Nanobody design against a molybdopterin synthase sulfur carrier subunit

The target is the molybdopterin synthase sulfur carrier subunit from Bacillaceae.

Target sequence: MIKVLLFAHLKDALGKEEVSIDAAGLTIAAVKEKLAADFKLEGLDAVMAAVNEEFADEDTVVTDGDIVAFIPPVSGG

Starting nanobody, numbered sequentially along the chain: QLQLVESGGGLVQAGGSMRLSCAASRNVAYNVVGWHRQAPGKQRELVAKIFRHYTRYADSVKGRFTISRDNTKNTVYLQMNSLKVEDTAVYYCAALIFAERRRYWGQGTQVTVSS

All structures and binding effects described here are computed, and none is measured.

Round 1 changes the binder's lysine 49 to asparagine in CDR2, and isoleucine 97 to valine and arginine 101 to tryptophan in CDR3. Lys49 forms a salt bridge with target Glu54, Ile97 grazes Phe55, and Arg101 lies against Met48 and Phe55. The variant ranks worse and is dropped. It has no reliable pose, but losing two positive charges near acidic target residues may hurt.

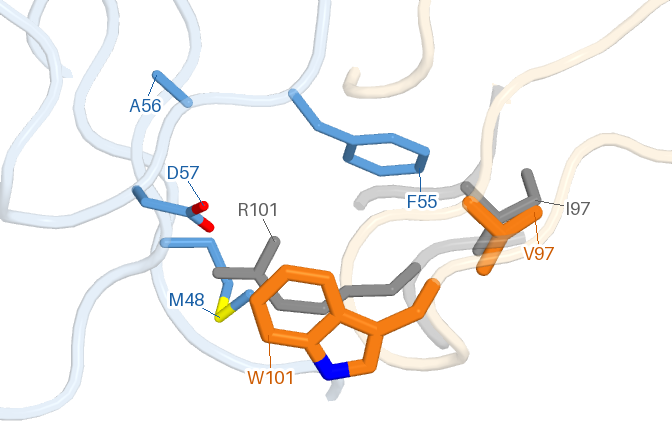
Arginine 101 to tryptophan and isoleucine 97 to valine, overlaid on the earlier pose, with old side chains gray, new ones orange, and target residues including Met48 and Phe55 blue. Dashes in these pictures mark polar contacts in a single prediction; the description keeps to bonds found in a majority of the models.

Round 2 changes phenylalanine 51 to tyrosine and arginine 52 to phenylalanine in CDR2, and leucine 96 to tyrosine in CDR3. Phe51 covers target Leu5, Phe7, Glu53 and Ala69, Arg52 pairs with Glu17, and Leu96 touches Glu54 and Phe55. This combination comes out behind in the prediction. Its placement is uncertain, and either added bulk or the lost charge could be responsible.

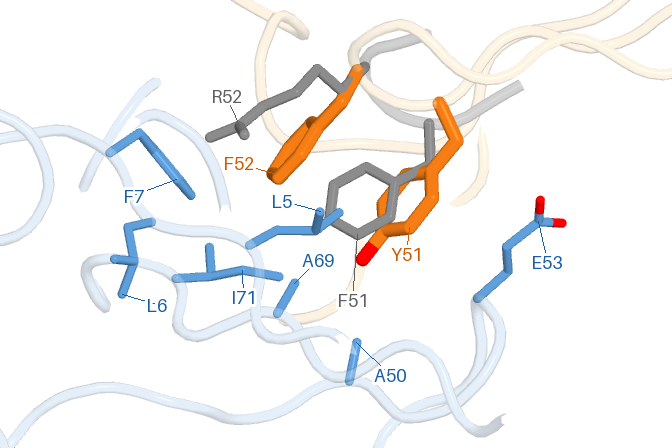
Phenylalanine 51 to tyrosine and arginine 52 to phenylalanine near target Leu5 and Phe7.

Round 3 changes histidine 53 to threonine and tyrosine 54 to phenylalanine in CDR2. His53 brushes target Glu18, while Tyr54 hydrogen-bonds to it and touches Leu5 and Ile67. The ranking is about level, so the parent sequence stays. Phe54 meets target Lys3, Leu5 and Ile67, suggesting that the ring matters more than its hydroxyl.

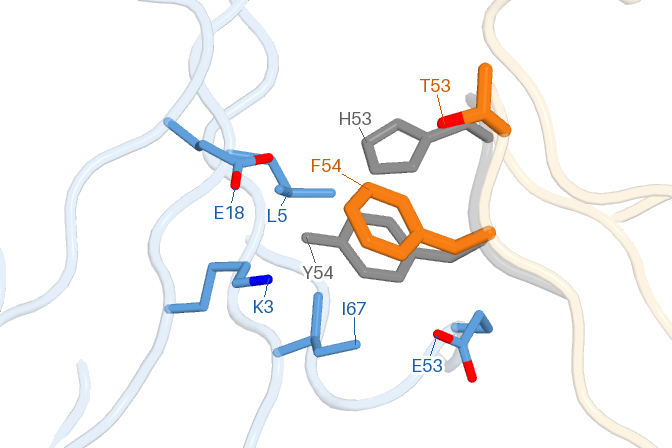
Tyrosine 54 to phenylalanine and histidine 53 to threonine near target Leu5 and Glu18.

Round 4 changes only arginine 101 to lysine, beside target Met48 and Phe55. It roughly ties with the parent sequence and is not kept. Lysine preserves both contacts, so another long, positive side chain seems sufficient here.

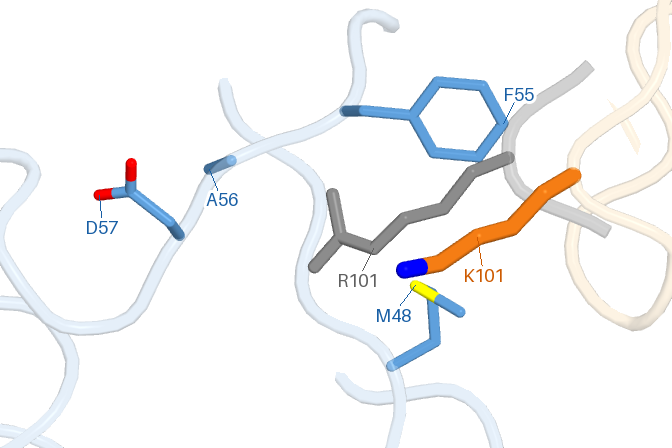
Arginine 101 to lysine beside target Met48 and Phe55.

Round 5 changes valine 33 to methionine in CDR1, phenylalanine 51 to leucine, and arginine 102 to glutamate in CDR3. Val33 has no lasting target contact, Phe51 covers the patch around target Leu5 and Phe7, and Arg102 grazes Phe55. The variant ranks better and becomes the parent sequence. Leu51 keeps Leu5 and Phe7 but leaves Glu53 and Ala69, and the other two gain nothing, so the contacts do not explain the improvement.

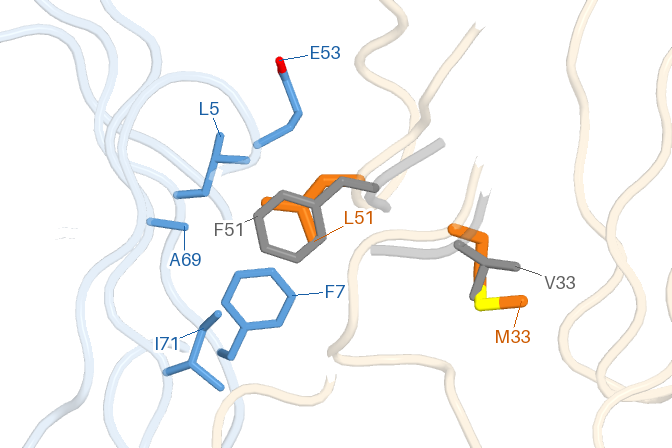
Phenylalanine 51 to leucine and valine 33 to methionine, with target Leu5 and Phe7.

Round 6 changes arginine 52 to leucine. The arginine touches target Phe7, pairs with Glu17 and hydrogen-bonds to the backbones of Leu6 and Glu17. Leucine ranks worse. No dependable pose emerges, probably because a hydrocarbon side chain cannot replace those polar links.

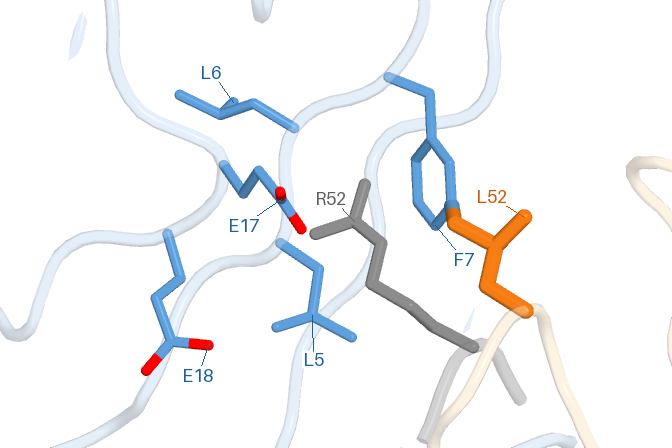
Arginine 52 to leucine near target Leu6, Phe7 and Glu17.

Round 7 changes phenylalanine 98 to isoleucine in CDR3, where the ring rests on target Ala50, Phe55 and Ile71. Isoleucine comes out ahead in the prediction and is carried forward. It also reaches target Met48 and Ala49, so its branched shape may fit this hydrophobic patch better. Elsewhere, binder Arg101 gains a hydrogen bond to the Ala56 backbone, and Lys49 loses its salt bridge.

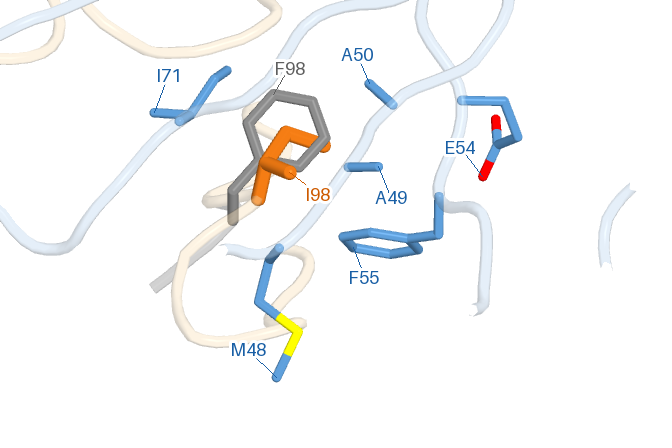
Phenylalanine 98 to isoleucine among target Met48, Ala50, Phe55 and Ile71.

Round 8 changes tyrosine 54 to glutamate, isoleucine 98 to threonine, and CDR3's arginine 103 to glutamine. Tyr54 contacts target Lys3, Leu5, Glu18 and Ile67, Ile98 fills the hydrophobic patch, and Arg103 pairs with target Glu54. The result ranks far worse. It cannot be placed reliably, plausibly because two packing residues turn polar as a salt bridge disappears.

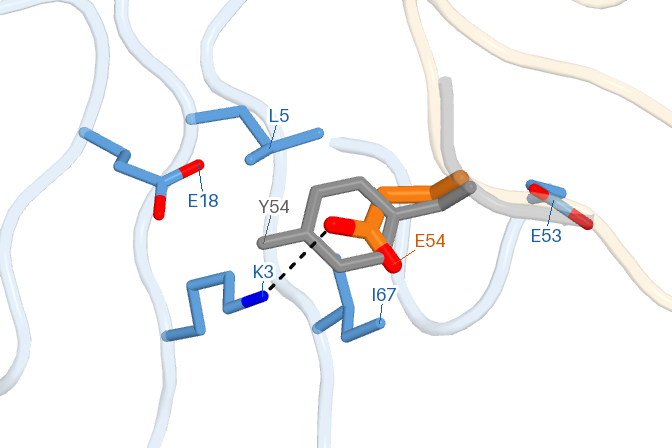
Tyrosine 54 to glutamate near target Lys3, Leu5 and Glu18.

Round 9 changes arginine 52 to glutamate, isoleucine 98 to phenylalanine, and arginine 101 to lysine. The old residues engage target Glu17, the Ala50 patch and the Ala56 backbone, respectively. In the prediction, this set falls far behind. Glu52 keeps only target Phe7, Phe98 loses Ala49, and Lys101 merely skims Phe55. Reversing the charge near Glu17 probably contributes, alongside undoing round 7.

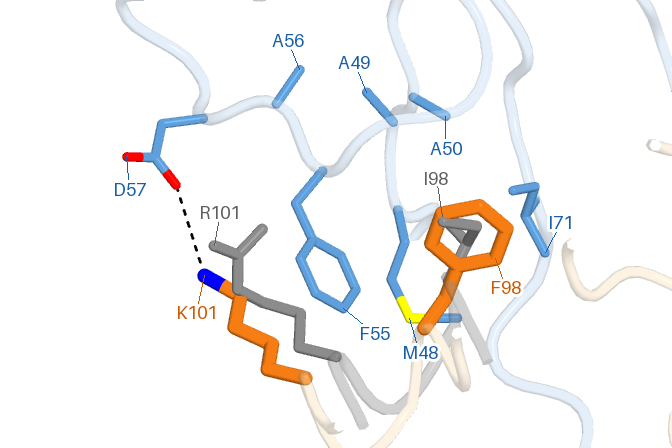
Isoleucine 98 to phenylalanine and arginine 101 to lysine near target Met48 and Phe55.

Round 10 changes valine 32 to threonine in CDR1 and arginine 103 to threonine. Val32 touches target Glu53, and Arg103 pairs with Glu54. The variant ranks worse. Thr32 adds a hydrogen bond to the Glu53 backbone and binder Lys49 regains Glu54, but Thr103 forms no salt bridge and several packing contacts elsewhere vanish. Those losses may outweigh the gains.

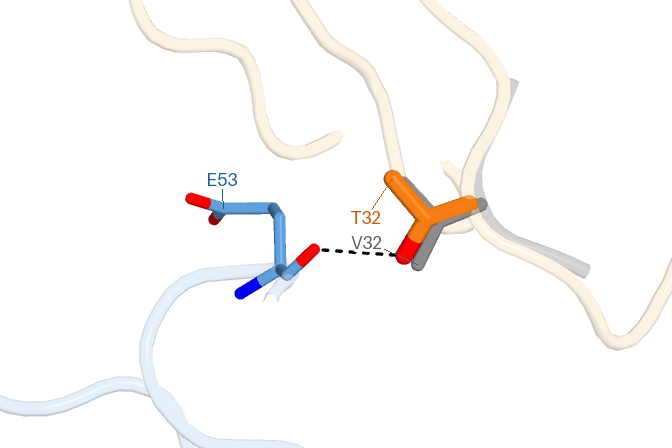
Valine 32 to threonine beside target Glu53.

Round 11 changes arginine 52 to leucine and leucine 96 to arginine. Arg52 links to target Leu6 and Glu17, and Leu96 lies on Glu54 and Phe55. The pair comes out far behind in the prediction, without a trustworthy pose. Leu52 alone costs less on an earlier parent sequence, hinting that arginine also suits position 96 poorly.

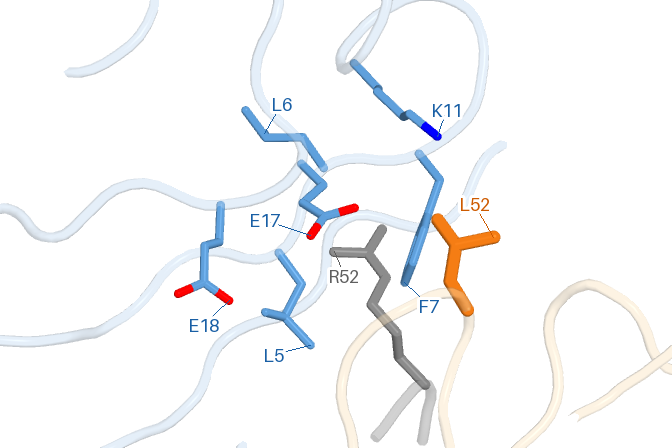
Arginine 52 to leucine near target Leu6, Phe7 and Glu17.

Round 12 changes arginine 101 to proline. The arginine touches target Met48 and Phe55 and hydrogen-bonds to the Ala56 backbone. Proline ranks far worse. The packing survives and polar contacts appear elsewhere, but the Ala56 bond is gone. That loss, the missing charge or proline's constraint on the loop could explain the drop.

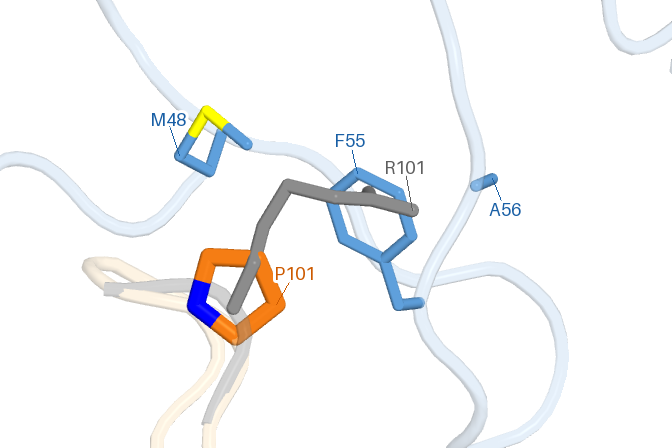
Arginine 101 to proline beside target Met48, Phe55 and Ala56.

Round 13 changes tyrosine 30 to aspartate in CDR1, arginine 52 to glutamate, and tyrosine 54 to phenylalanine. Tyr30 touches target Phe7, Ala8 and Val74, Arg52 pairs with Glu17, and Tyr54 hydrogen-bonds to Lys3 and Glu18. The prediction puts this variant far behind. Asp30 retains only Phe7, Phe54 lacks the hydrogen bonds, and Glu52 sits close to target Glu17, so repulsion probably compounds the lost contacts.

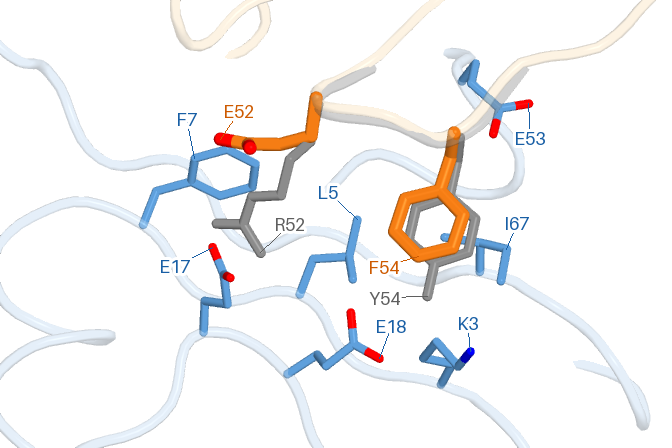
Tyrosine 54 to phenylalanine and arginine 52 to glutamate near target Glu17 and Glu18.

Round 14 changes alanine 99 to valine and arginine 101 to tryptophan in CDR3. Ala99 brushes target Met48 and Ile71 through Pro73, while Arg101 contacts Met48, Phe55 and Ala56. Together they rank far worse. Val99 meets Ile71 and Pro73, and Trp101 spreads as far as Asp57 without the Ala56 hydrogen bond. Extra packing apparently does not replace arginine's polar end, though valine may share the blame.

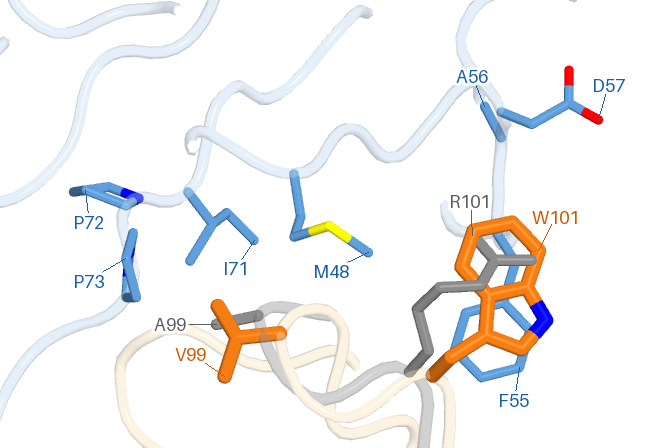
Arginine 101 to tryptophan and alanine 99 to valine near target Phe55, Asp57 and Ile71.

Round 15 changes arginine 56 to serine in CDR2, isoleucine 98 to valine, and arginine 101 to tyrosine. Arg56 bonds to target Asn52 and Glu53, Ile98 covers the Ala50 patch, and Arg101 reaches the Ala56 backbone. This set ranks worse. Ser56 only grazes Glu53, Val98 loses Phe55, and Tyr101 packs without the backbone bond. Any of these could contribute.

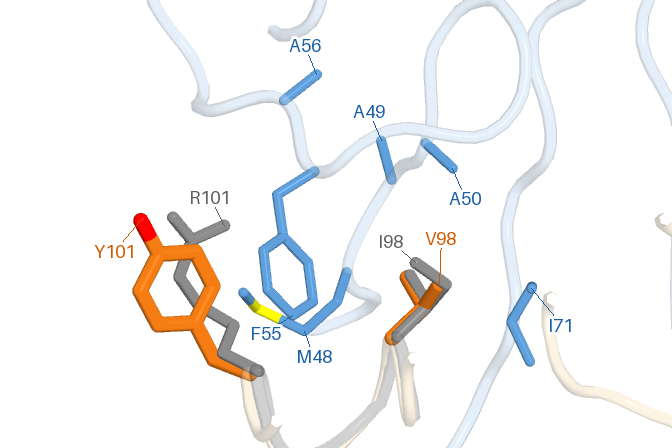
Isoleucine 98 to valine and arginine 101 to tyrosine near target Met48, Ala50 and Phe55.

Round 16 changes valine 32 to threonine and isoleucine 97 to leucine. Val32 rests against target Glu53, and Ile97 skims Phe55. The pair comes out ahead in the prediction and enters the parent sequence. Thr32 again bonds to the Glu53 backbone, while Leu97 stays marginal. Binder Tyr30 gains Ile71 and an Ala8 backbone bond, Lys49 regains Glu54, and Leu51 leaves Phe7. Threonine may help when Arg103 is retained, but neither change is tested alone.

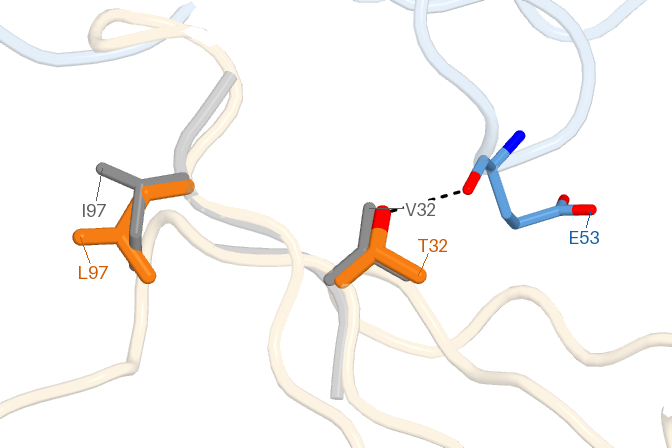
Valine 32 to threonine and isoleucine 97 to leucine, with target Glu53.

Round 17 changes leucine 96 to histidine and arginine 103 to aspartate. Leu96 touches target Glu54 and Phe55, and Arg103 pairs with Glu54. The variant ranks far worse and has no reliable pose. Aspartate would be expected to repel Glu54, and histidine may pack less well than leucine.

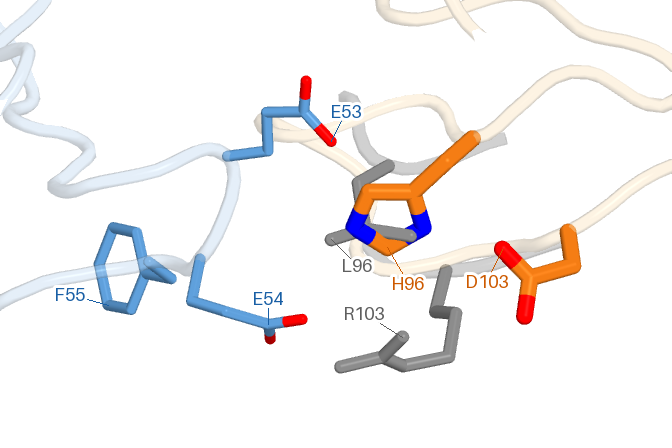
Leucine 96 to histidine and arginine 103 to aspartate near target Glu54 and Phe55.

The best design comes from round 16 and carries Thr32, Met33, Leu51, Leu97, Ile98 and Glu102. It ranks far better than the start, with moderate confidence in its predicted interface.

Final sequence: QLQLVESGGGLVQAGGSMRLSCAASRNVAYNTMGWHRQAPGKQRELVAKILRHYTRYADSVKGRFTISRDNTKNTVYLQMNSLKVEDTAVYYCAALLIAERERYWGQGTQVTVSS

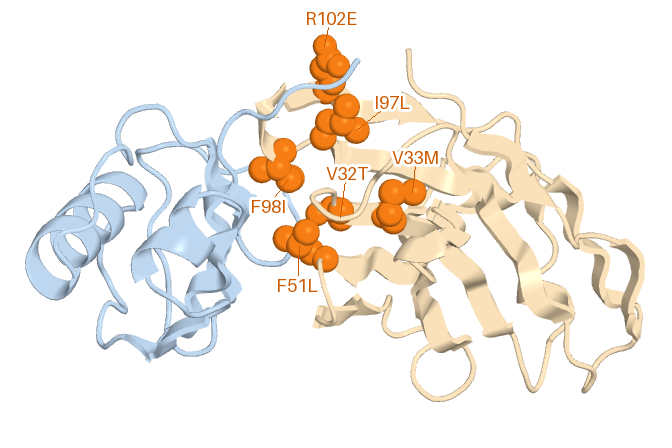
The final complex, with the target pale blue, the binder pale orange, and side chains that differ from the start as orange spheres.

The predictions favor positive binder side chains facing the target's acidic residues. The clearest case is Arg52 at target Glu17. Arg56 at Glu53, and Lys49 and Arg103 at Glu54, fit the pattern but are changed only in combinations. Position 101 suits arginine, which lies across target Met48 and Phe55 and reaches Ala56 and Asp57, although lysine matches it in the starting design.

For packing, the predictions prefer isoleucine to phenylalanine at binder position 98. Less directly, they favor leucine at 96, aromatic rings at 30 and 54, and threonine at 32 to bond with the target backbone. They disfavor proline at 101, leucine at 52, and combinations that put acidic residues at 52 or 103, aromatic ones at 101, or polar ones at 96 or 98.